A binder for this site on the copper-binding protein from Azospira inquinata faces a mixed surface: flexible, greasy methionines lie beside charged side chains and exposed loop backbone. It has to cover the nonpolar parts without stripping water from polar groups that get no partner in return. Every structure and every effect on binding described here is predicted by computation, not measured.

Target: MSPIPIAGQGTVPAESEAPAIPALIRKVDIAKARVMLTHAPVPSLHMSAMTMYFPVKDPAQLQGLKPGMKVQVVFSEREGRVEVAGIRAEE

Starting nanobody: EVKLVESGGGLVQPGGSLRLSCAASGSFFWPYKTGWYRQTPGKQRDLVADIGITSRTKYGDSVKGRFTISRDNTKNTVYLQMNSLKPEDTAVYYCYGRDPDDEDYWGQGTQVTVSS

Predicted complex (target, then binder):
Amino acid sequence: MSPIPIAGQGTVPAESEAPAIPALIRKVDIAKARVMLTHAPVPSLHMSAMTMYFPVKDPAQLQGLKPGMKVQVVFSEREGRVEVAGIRAEE
Amino acid sequence: EVKLVESGGGLVQPGGSLRLSCAASGSFFWPYKTGWYRQTPGKQRDLVADIGITSRTKYGDSVKGRFTISRDNTKNTVYLQMNSLKPEDTAVYYCYGRDPDDEDYWGQGTQVTVSS
């Protein structure tokens, strides 16, 4: 997991920031810490558009998210497993 | 629930080609890893090919260069193009998928027979 930046601590090279990916929430499963997303392609991970449950690294980020909301999602990948590193509702 | 439905098996002459398809249905779900295993009677299922959601592929040694796995996420379908088929490729071919909770899903199997 990449460290979450704290204000004033940004020394990582340019390719360290993961792009936010637009997605639509289909289901939220707080008990299993996962969210079903229909998401746009993620070229940095060679991941095409799809609808799938993704585990969420920090379940607190699911608070207030509901089916039908449009979100911006940051994915992370380790050993072929993909999870949500960050998720936030669009305005 | 996820269902995996295979198609495209059959009888083919040595040197021929077949294309297997596996469609996932029943939910808005696409496995982390999906692909194909094959089995002959009395033996374990052997990996033929798999492909992850990040498009990384893996092939069994005996099929490398002859078989190609691909996926079409708009159709929730994975394909196995089998070229230059040999009698040794005769088996029941199973589609499989693995979800984010590490649960495995298997299709019912489709017979591929390579014989003159």

Numbering is sequential along each chain, not an antibody scheme. All edits are to the nanobody, and each variant is built on and compared with the current lead, initially the starting design.

The first variant combines F28K, Y32F and D101R. In CDR1, Phe28 rests on target Met36 and Thr51, while Tyr32 contacts target Arg81 and Val82, hydrogen bonding to the latter's backbone. In CDR3, Asp101 pairs with target Arg34. The variant ranks worse, with no reliable pose. Charge repulsion from target Arg34 could contribute, but the three edits cannot be separated.

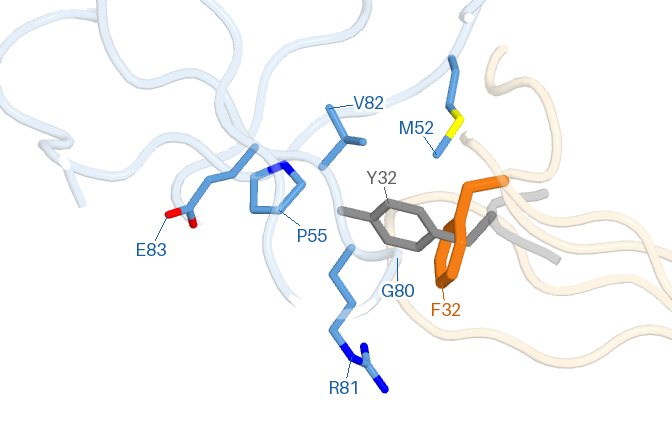
Y32F overlaid on the earlier pose near target Arg81 and Val82, with the old side chain gray, the new orange and target residues blue. Here and below, any dashes link polar atoms that lie close in one sampled model; only those that persist from model to model count as bonds in the text.

Y32W alone enlarges the ring lying against target Arg81 and Val82. It ranks about the same and is not kept. Tryptophan touches target Gly80 and Arg81 without the backbone hydrogen bond, suggesting that bond is replaceable.

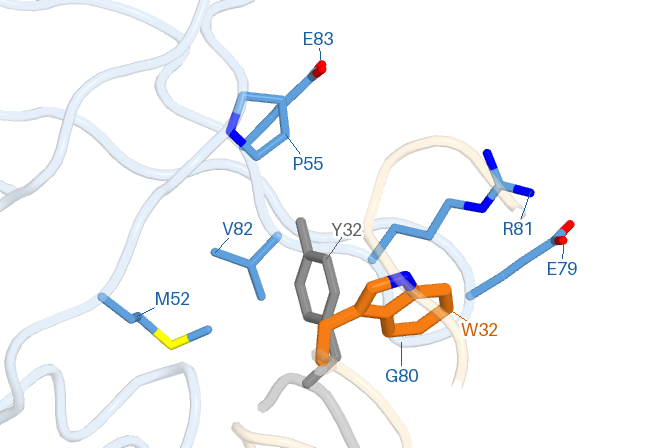
Y32W beside target Gly80, Arg81 and Val82.

Next come T54K, P100V and D102G. Thr54 in CDR2 sits against target Leu45. In CDR3, Pro100 grazes target Tyr53, Pro55 and Arg81, and Asp102 forms a salt bridge with that arginine. The combination ranks worse. Its placement is uncertain, though losing the charge pair and loosening CDR3 are plausible costs.

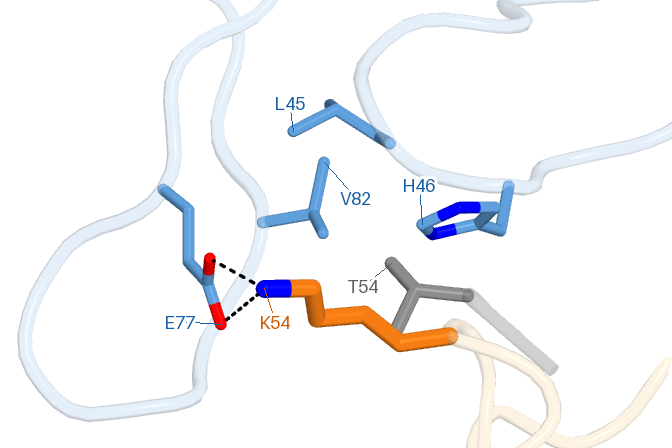
T54K near target Leu45, His46 and Glu77.

F28M swaps the ring on target Met36 and Thr51 for a flexible chain. The ranking hardly moves, so the current lead stays. The pose is too uncertain to explain why.

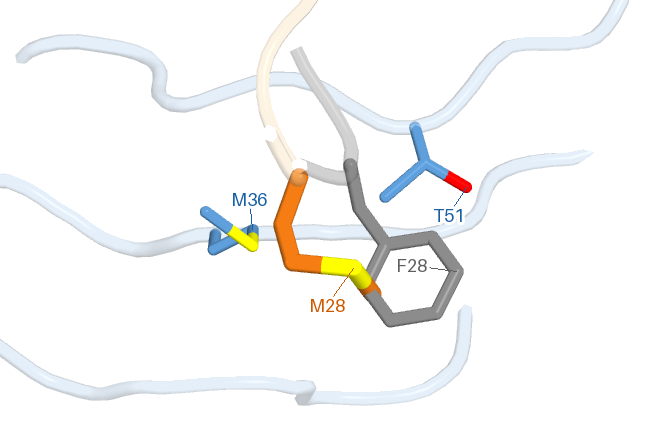
F28M overlaid on the earlier pose beside target Met36 and Thr51.

G52T adds a side chain at a CDR2 position with no consistent target contact. This variant ranks far better and becomes the current lead. Thr52 meets target Gly80, and other contacts appear: binder Trp30 with target Met52, binder Tyr32 with target Gly80, and binder Thr54 with target Glu77. Threonine probably fills a gap over the target's glycine, and may also steady CDR2.

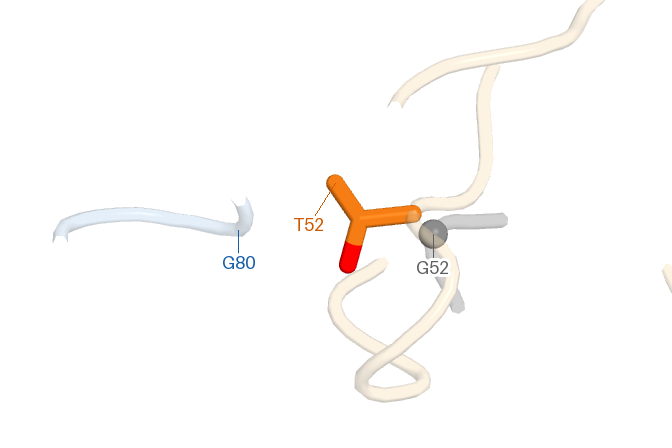
G52T facing target Gly80.

T54S removes a methyl group from the threonine now touching target Leu45 and Glu77. The result ranks far worse, without a dependable pose. Since serine keeps the hydroxyl, the methyl likely matters, either for packing or for holding the side chain's orientation.

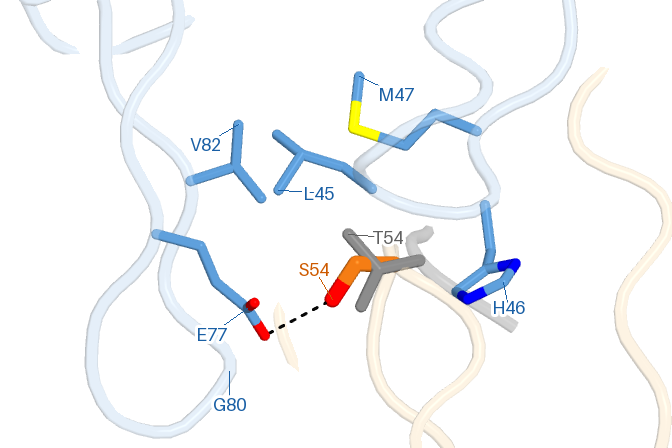
T54S among target Leu45, Met47 and Glu77.

Ser55 in CDR2 hydrogen bonds to the backbone of target His46, and S55G deletes its side chain. It ranks far worse. Glycine makes no lasting contact, and binder Thr54 also loses target Glu77, so the serine may help seat its neighbor.

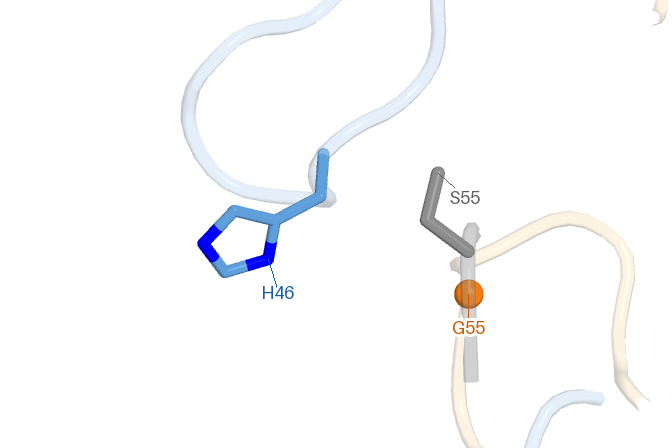
S55G next to target His46.

F29D, Y32W and I53V are tried together. Phe29 in CDR1 has no regular partner, and Tyr32 now lies on target Gly80 and Arg81, hydrogen bonding to the arginine. Ile53 in CDR2 nestles among target Met47, Met50, Met52 and Val82. The variant ranks better, and all three edits carry forward. Asp29 forms a salt bridge with target Arg34, as binder Asp101 does once again. Trp32 keeps the packing without the hydrogen bond, Val53 retains the methionines but not target Val82, and binder Pro100 leaves target Pro55. The added charge pairing is an attractive explanation, though no variant isolates it.

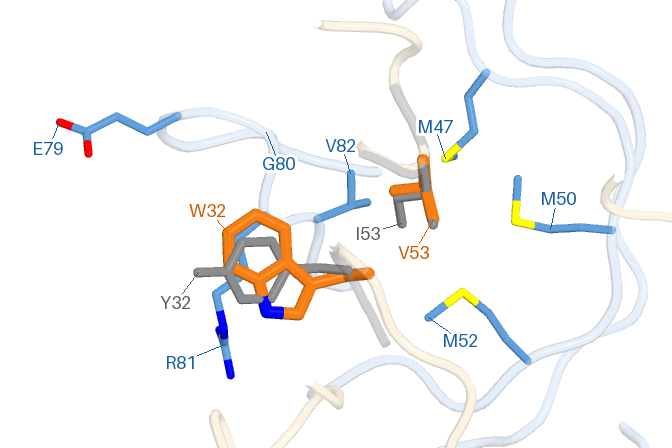
I53V and Y32W with target Met47, Met50, Met52, Gly80 and Arg81.

S55G returns on this new background, where Ser55 still bonds to the backbone of target His46. It ranks worse. Glycine again finds no steady partner, and framework Asn73 of the binder loses its hydrogen bond to target Ser48. Both tests suggest that the serine supports contacts beyond its own.

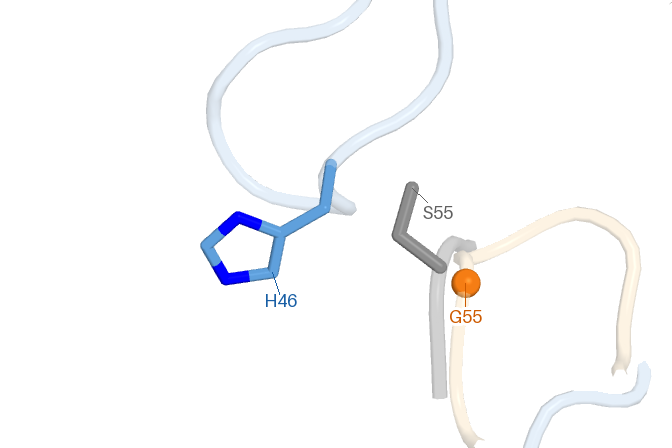
S55G and target His46.

The next variant carries V53T, T54I and D102R. Val53 touches target Met47, Met50 and Met52. Thr54 contacts target Leu45, Met47 and Glu77, with a hydrogen bond to the glutamate, and Asp102 pairs with target Arg81. This set ranks far worse, and no clear pose emerges. Each edit has a possible cost: a hydroxyl among methionines, a missing hydrogen bond donor, and a positive charge facing arginine.

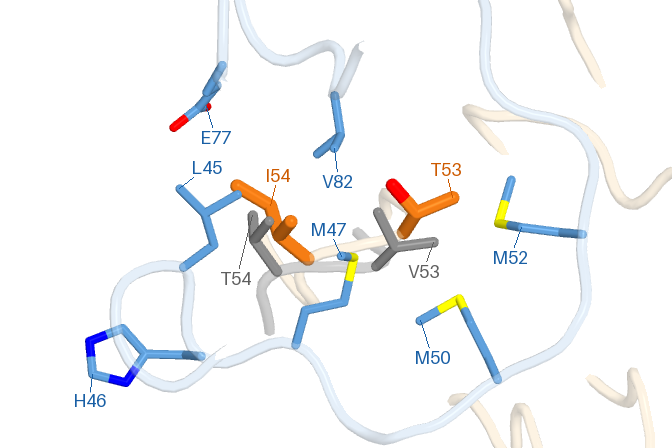
T54I and V53T near target Leu45, Met47, Met50 and Glu77.

V53R and T54K put long, positive side chains where valine meets the target's methionines and threonine bonds to target Glu77. The pair ranks far worse. The geometry is unresolved, but crowding and buried charge probably outweigh any attraction to the glutamate.

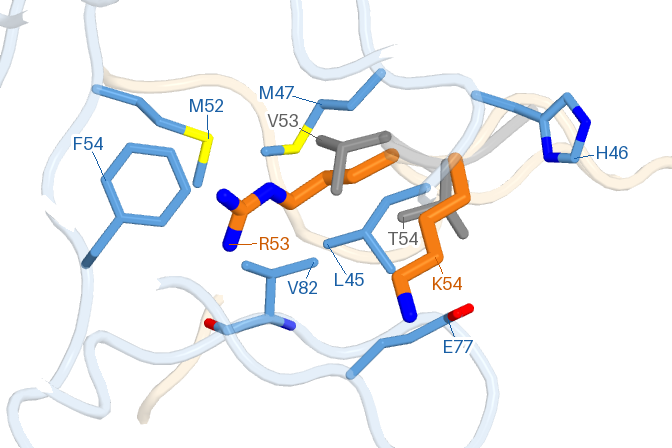
T54K and V53R overlaid on the earlier pose by target Leu45, Met47, Met52 and Glu77.

With T54F, an aromatic ring replaces the threonine between target Leu45, Met47 and Glu77. The ranking is far worse, and the binder has no trustworthy placement. Taken with the serine result, this suggests a niche that suits threonine's combination of small size, methyl and hydroxyl.

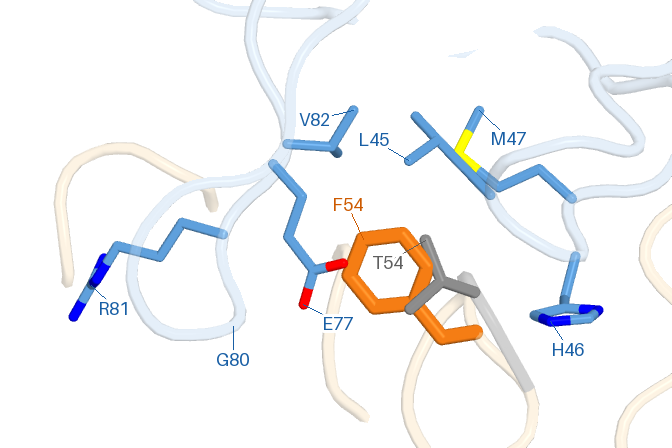
T54F beside target Leu45, Met47 and Glu77.

V53G, S55M and D101S alter the residues that contact, respectively, the target's methionine cluster, His46 backbone and Arg34. Together they rank far worse. New contacts cannot be read reliably, but glycine would leave the methionines uncovered, and methionine cannot donate serine's hydrogen bond.

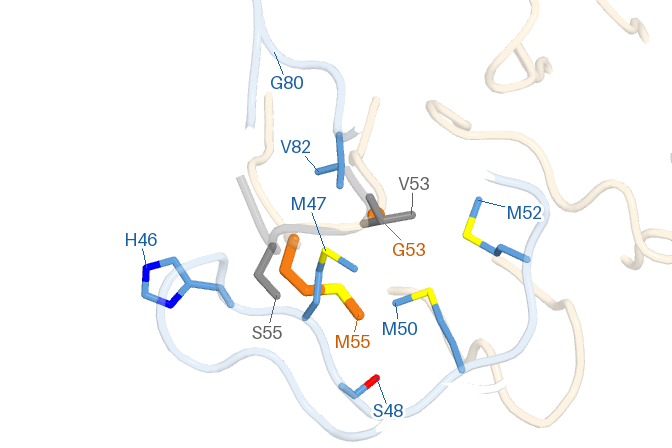
V53G and S55M near target His46, Met47, Met50 and Met52.

F28S and D101Q change the ring resting on target Met36 and one of the aspartates paired with target Arg34. This variant ranks better and takes over as the current lead. Ser28 touches target Met36 and Tyr53, while Gln101 only brushes target Lys32 and Arg34. Binder Asp29 still pairs with that arginine, which may make a second acid unnecessary. The contacts do not clearly explain the gain.

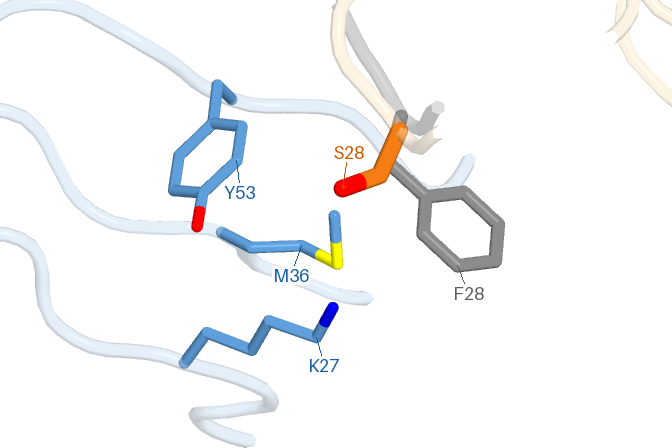
F28S with target Lys27, Met36 and Tyr53.

S28I, W32Y and T52K follow. Ser28 lies on target Met36 and Tyr53, Trp32 on target Gly80 and Arg81, and Thr52 on the same glycine. The variant ranks far worse. Ile28 keeps only target Met36, Tyr32 adds a hydrogen bond to target Arg81, and Lys52 lies along target Glu79 and Gly80, bonding to the glutamate's backbone. Elsewhere, binder Val53 trades target Met47 for Met52 and binder Pro100 gains target Pro55, while binder Arg56 and Asp102 lose packing against target Glu79 and Arg81, respectively. Lysine may push CDR2 out of position, although the other edits could share the cost. Extra hydrogen bonds evidently do not guarantee a better rank.

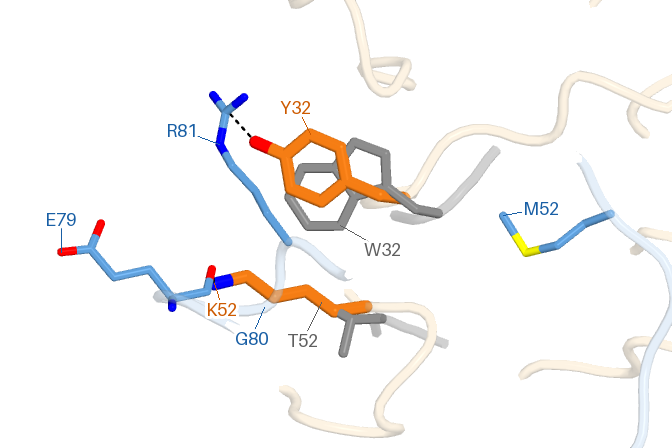
W32Y and T52K beside target Glu79, Gly80 and Arg81.

Another variant joins S28A, V53F and D102S. Ser28 contacts target Met36 and Tyr53, Val53 now touches target Met47 and Met50, and Asp102 holds a salt bridge to target Arg81. It ranks far worse and yields no settled pose. Phenylalanine may be too large for the valine's space, and serine cannot replace the charge pair.

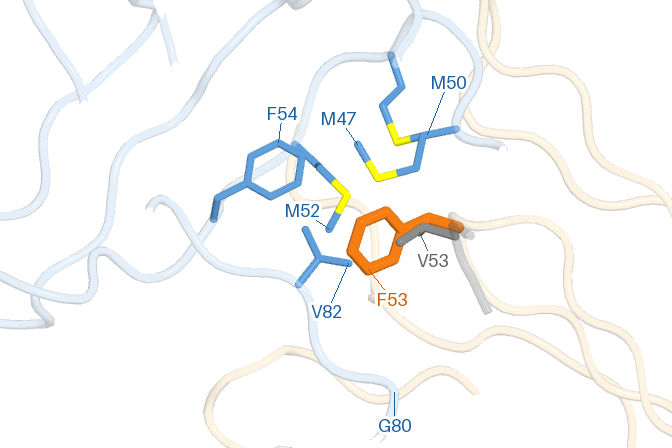
V53F among target Met47, Met50, Met52 and Val82.

W32D and V53M replace the ring over target Gly80 and Arg81 and the valine against target Met47 and Met50. The outcome is a far worse rank, with the binding arrangement in doubt. An acid near arginine may not make up for a broad aromatic surface, and methionine may fit less well than a compact branched chain.

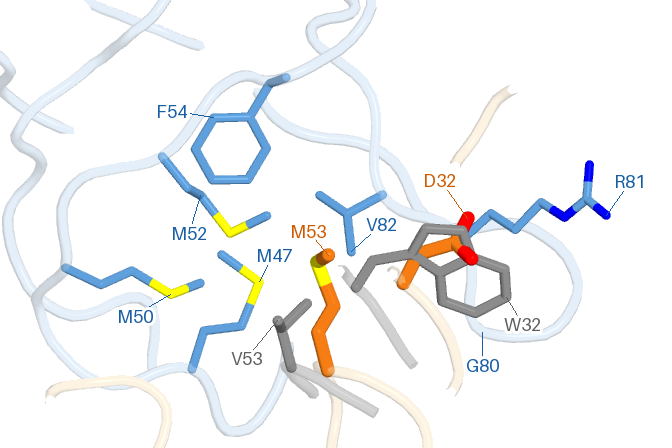
V53M and W32D near target Met47, Met50, Gly80 and Arg81.

D29N, T54R and R56H edit three polar contacts. Asp29 pairs with target Arg34, and Thr54 bonds to target Glu77 while touching Leu45 and Met47. Arg56 in CDR2 forms a salt bridge with the same glutamate and leans on target Glu79. The variant ranks far worse. No pose is convincing, but weakening two salt bridges and crowding the threonine's niche could each contribute.

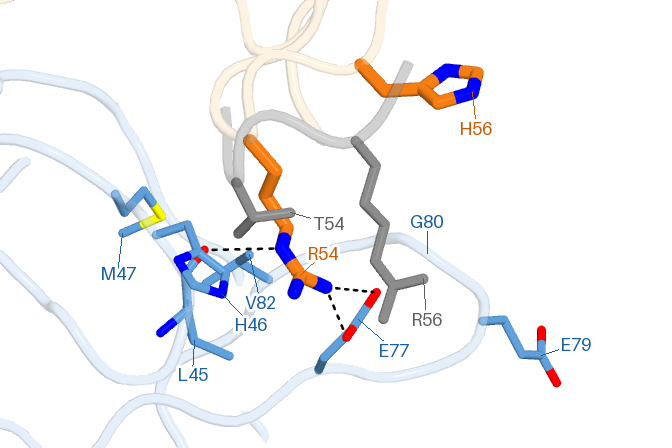
T54R and R56H with target Leu45, Met47, Glu77 and Glu79.

The best design overall carries F28S, F29D, Y32W, G52T, I53V and D101Q. It ranks far better than the start, and its interface is predicted with confidence.

Final nanobody: EVKLVESGGGLVQPGGSLRLSCAASGSSDWPWKTGWYRQTPGKQRDLVADITVTSRTKYGDSVKGRFTISRDNTKNTVYLQMNSLKPEDTAVYYCYGRDPQDEDYWGQGTQVTVSS

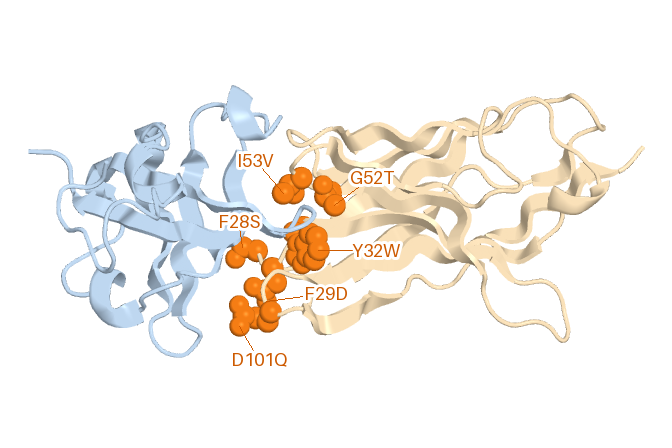
The final complex, with the target pale blue, the binder pale orange and side chains that differ from the start as orange spheres.

The predictions favor an interface built around compact CDR2 side chains. The firmest evidence, from single edits, supports threonine at binder position 52 against target Gly80, threonine at 54 between target Leu45, Met47 and Glu77, and serine at 55 bonding to the backbone of target His46. At binder position 53, valine or isoleucine appears to suit the methionines, though alternatives appear only alongside other edits.

Around that core, the favored design has an aromatic ring at binder position 32 over target Gly80 and Arg81, and a hydrogen bond from binder Asn73 to target Ser48. Binder Asp29, Arg56 and Asp102 complement target Arg34, Glu77 and Arg81, respectively. Binder position 28 need not be aromatic, and 101 need not be acidic when Asp29 is present. The predictions argue against bulky or charged residues at binder positions 52 to 54, against trimming Thr54 or Ser55, and, less directly, against placing positive charge opposite the target's arginines.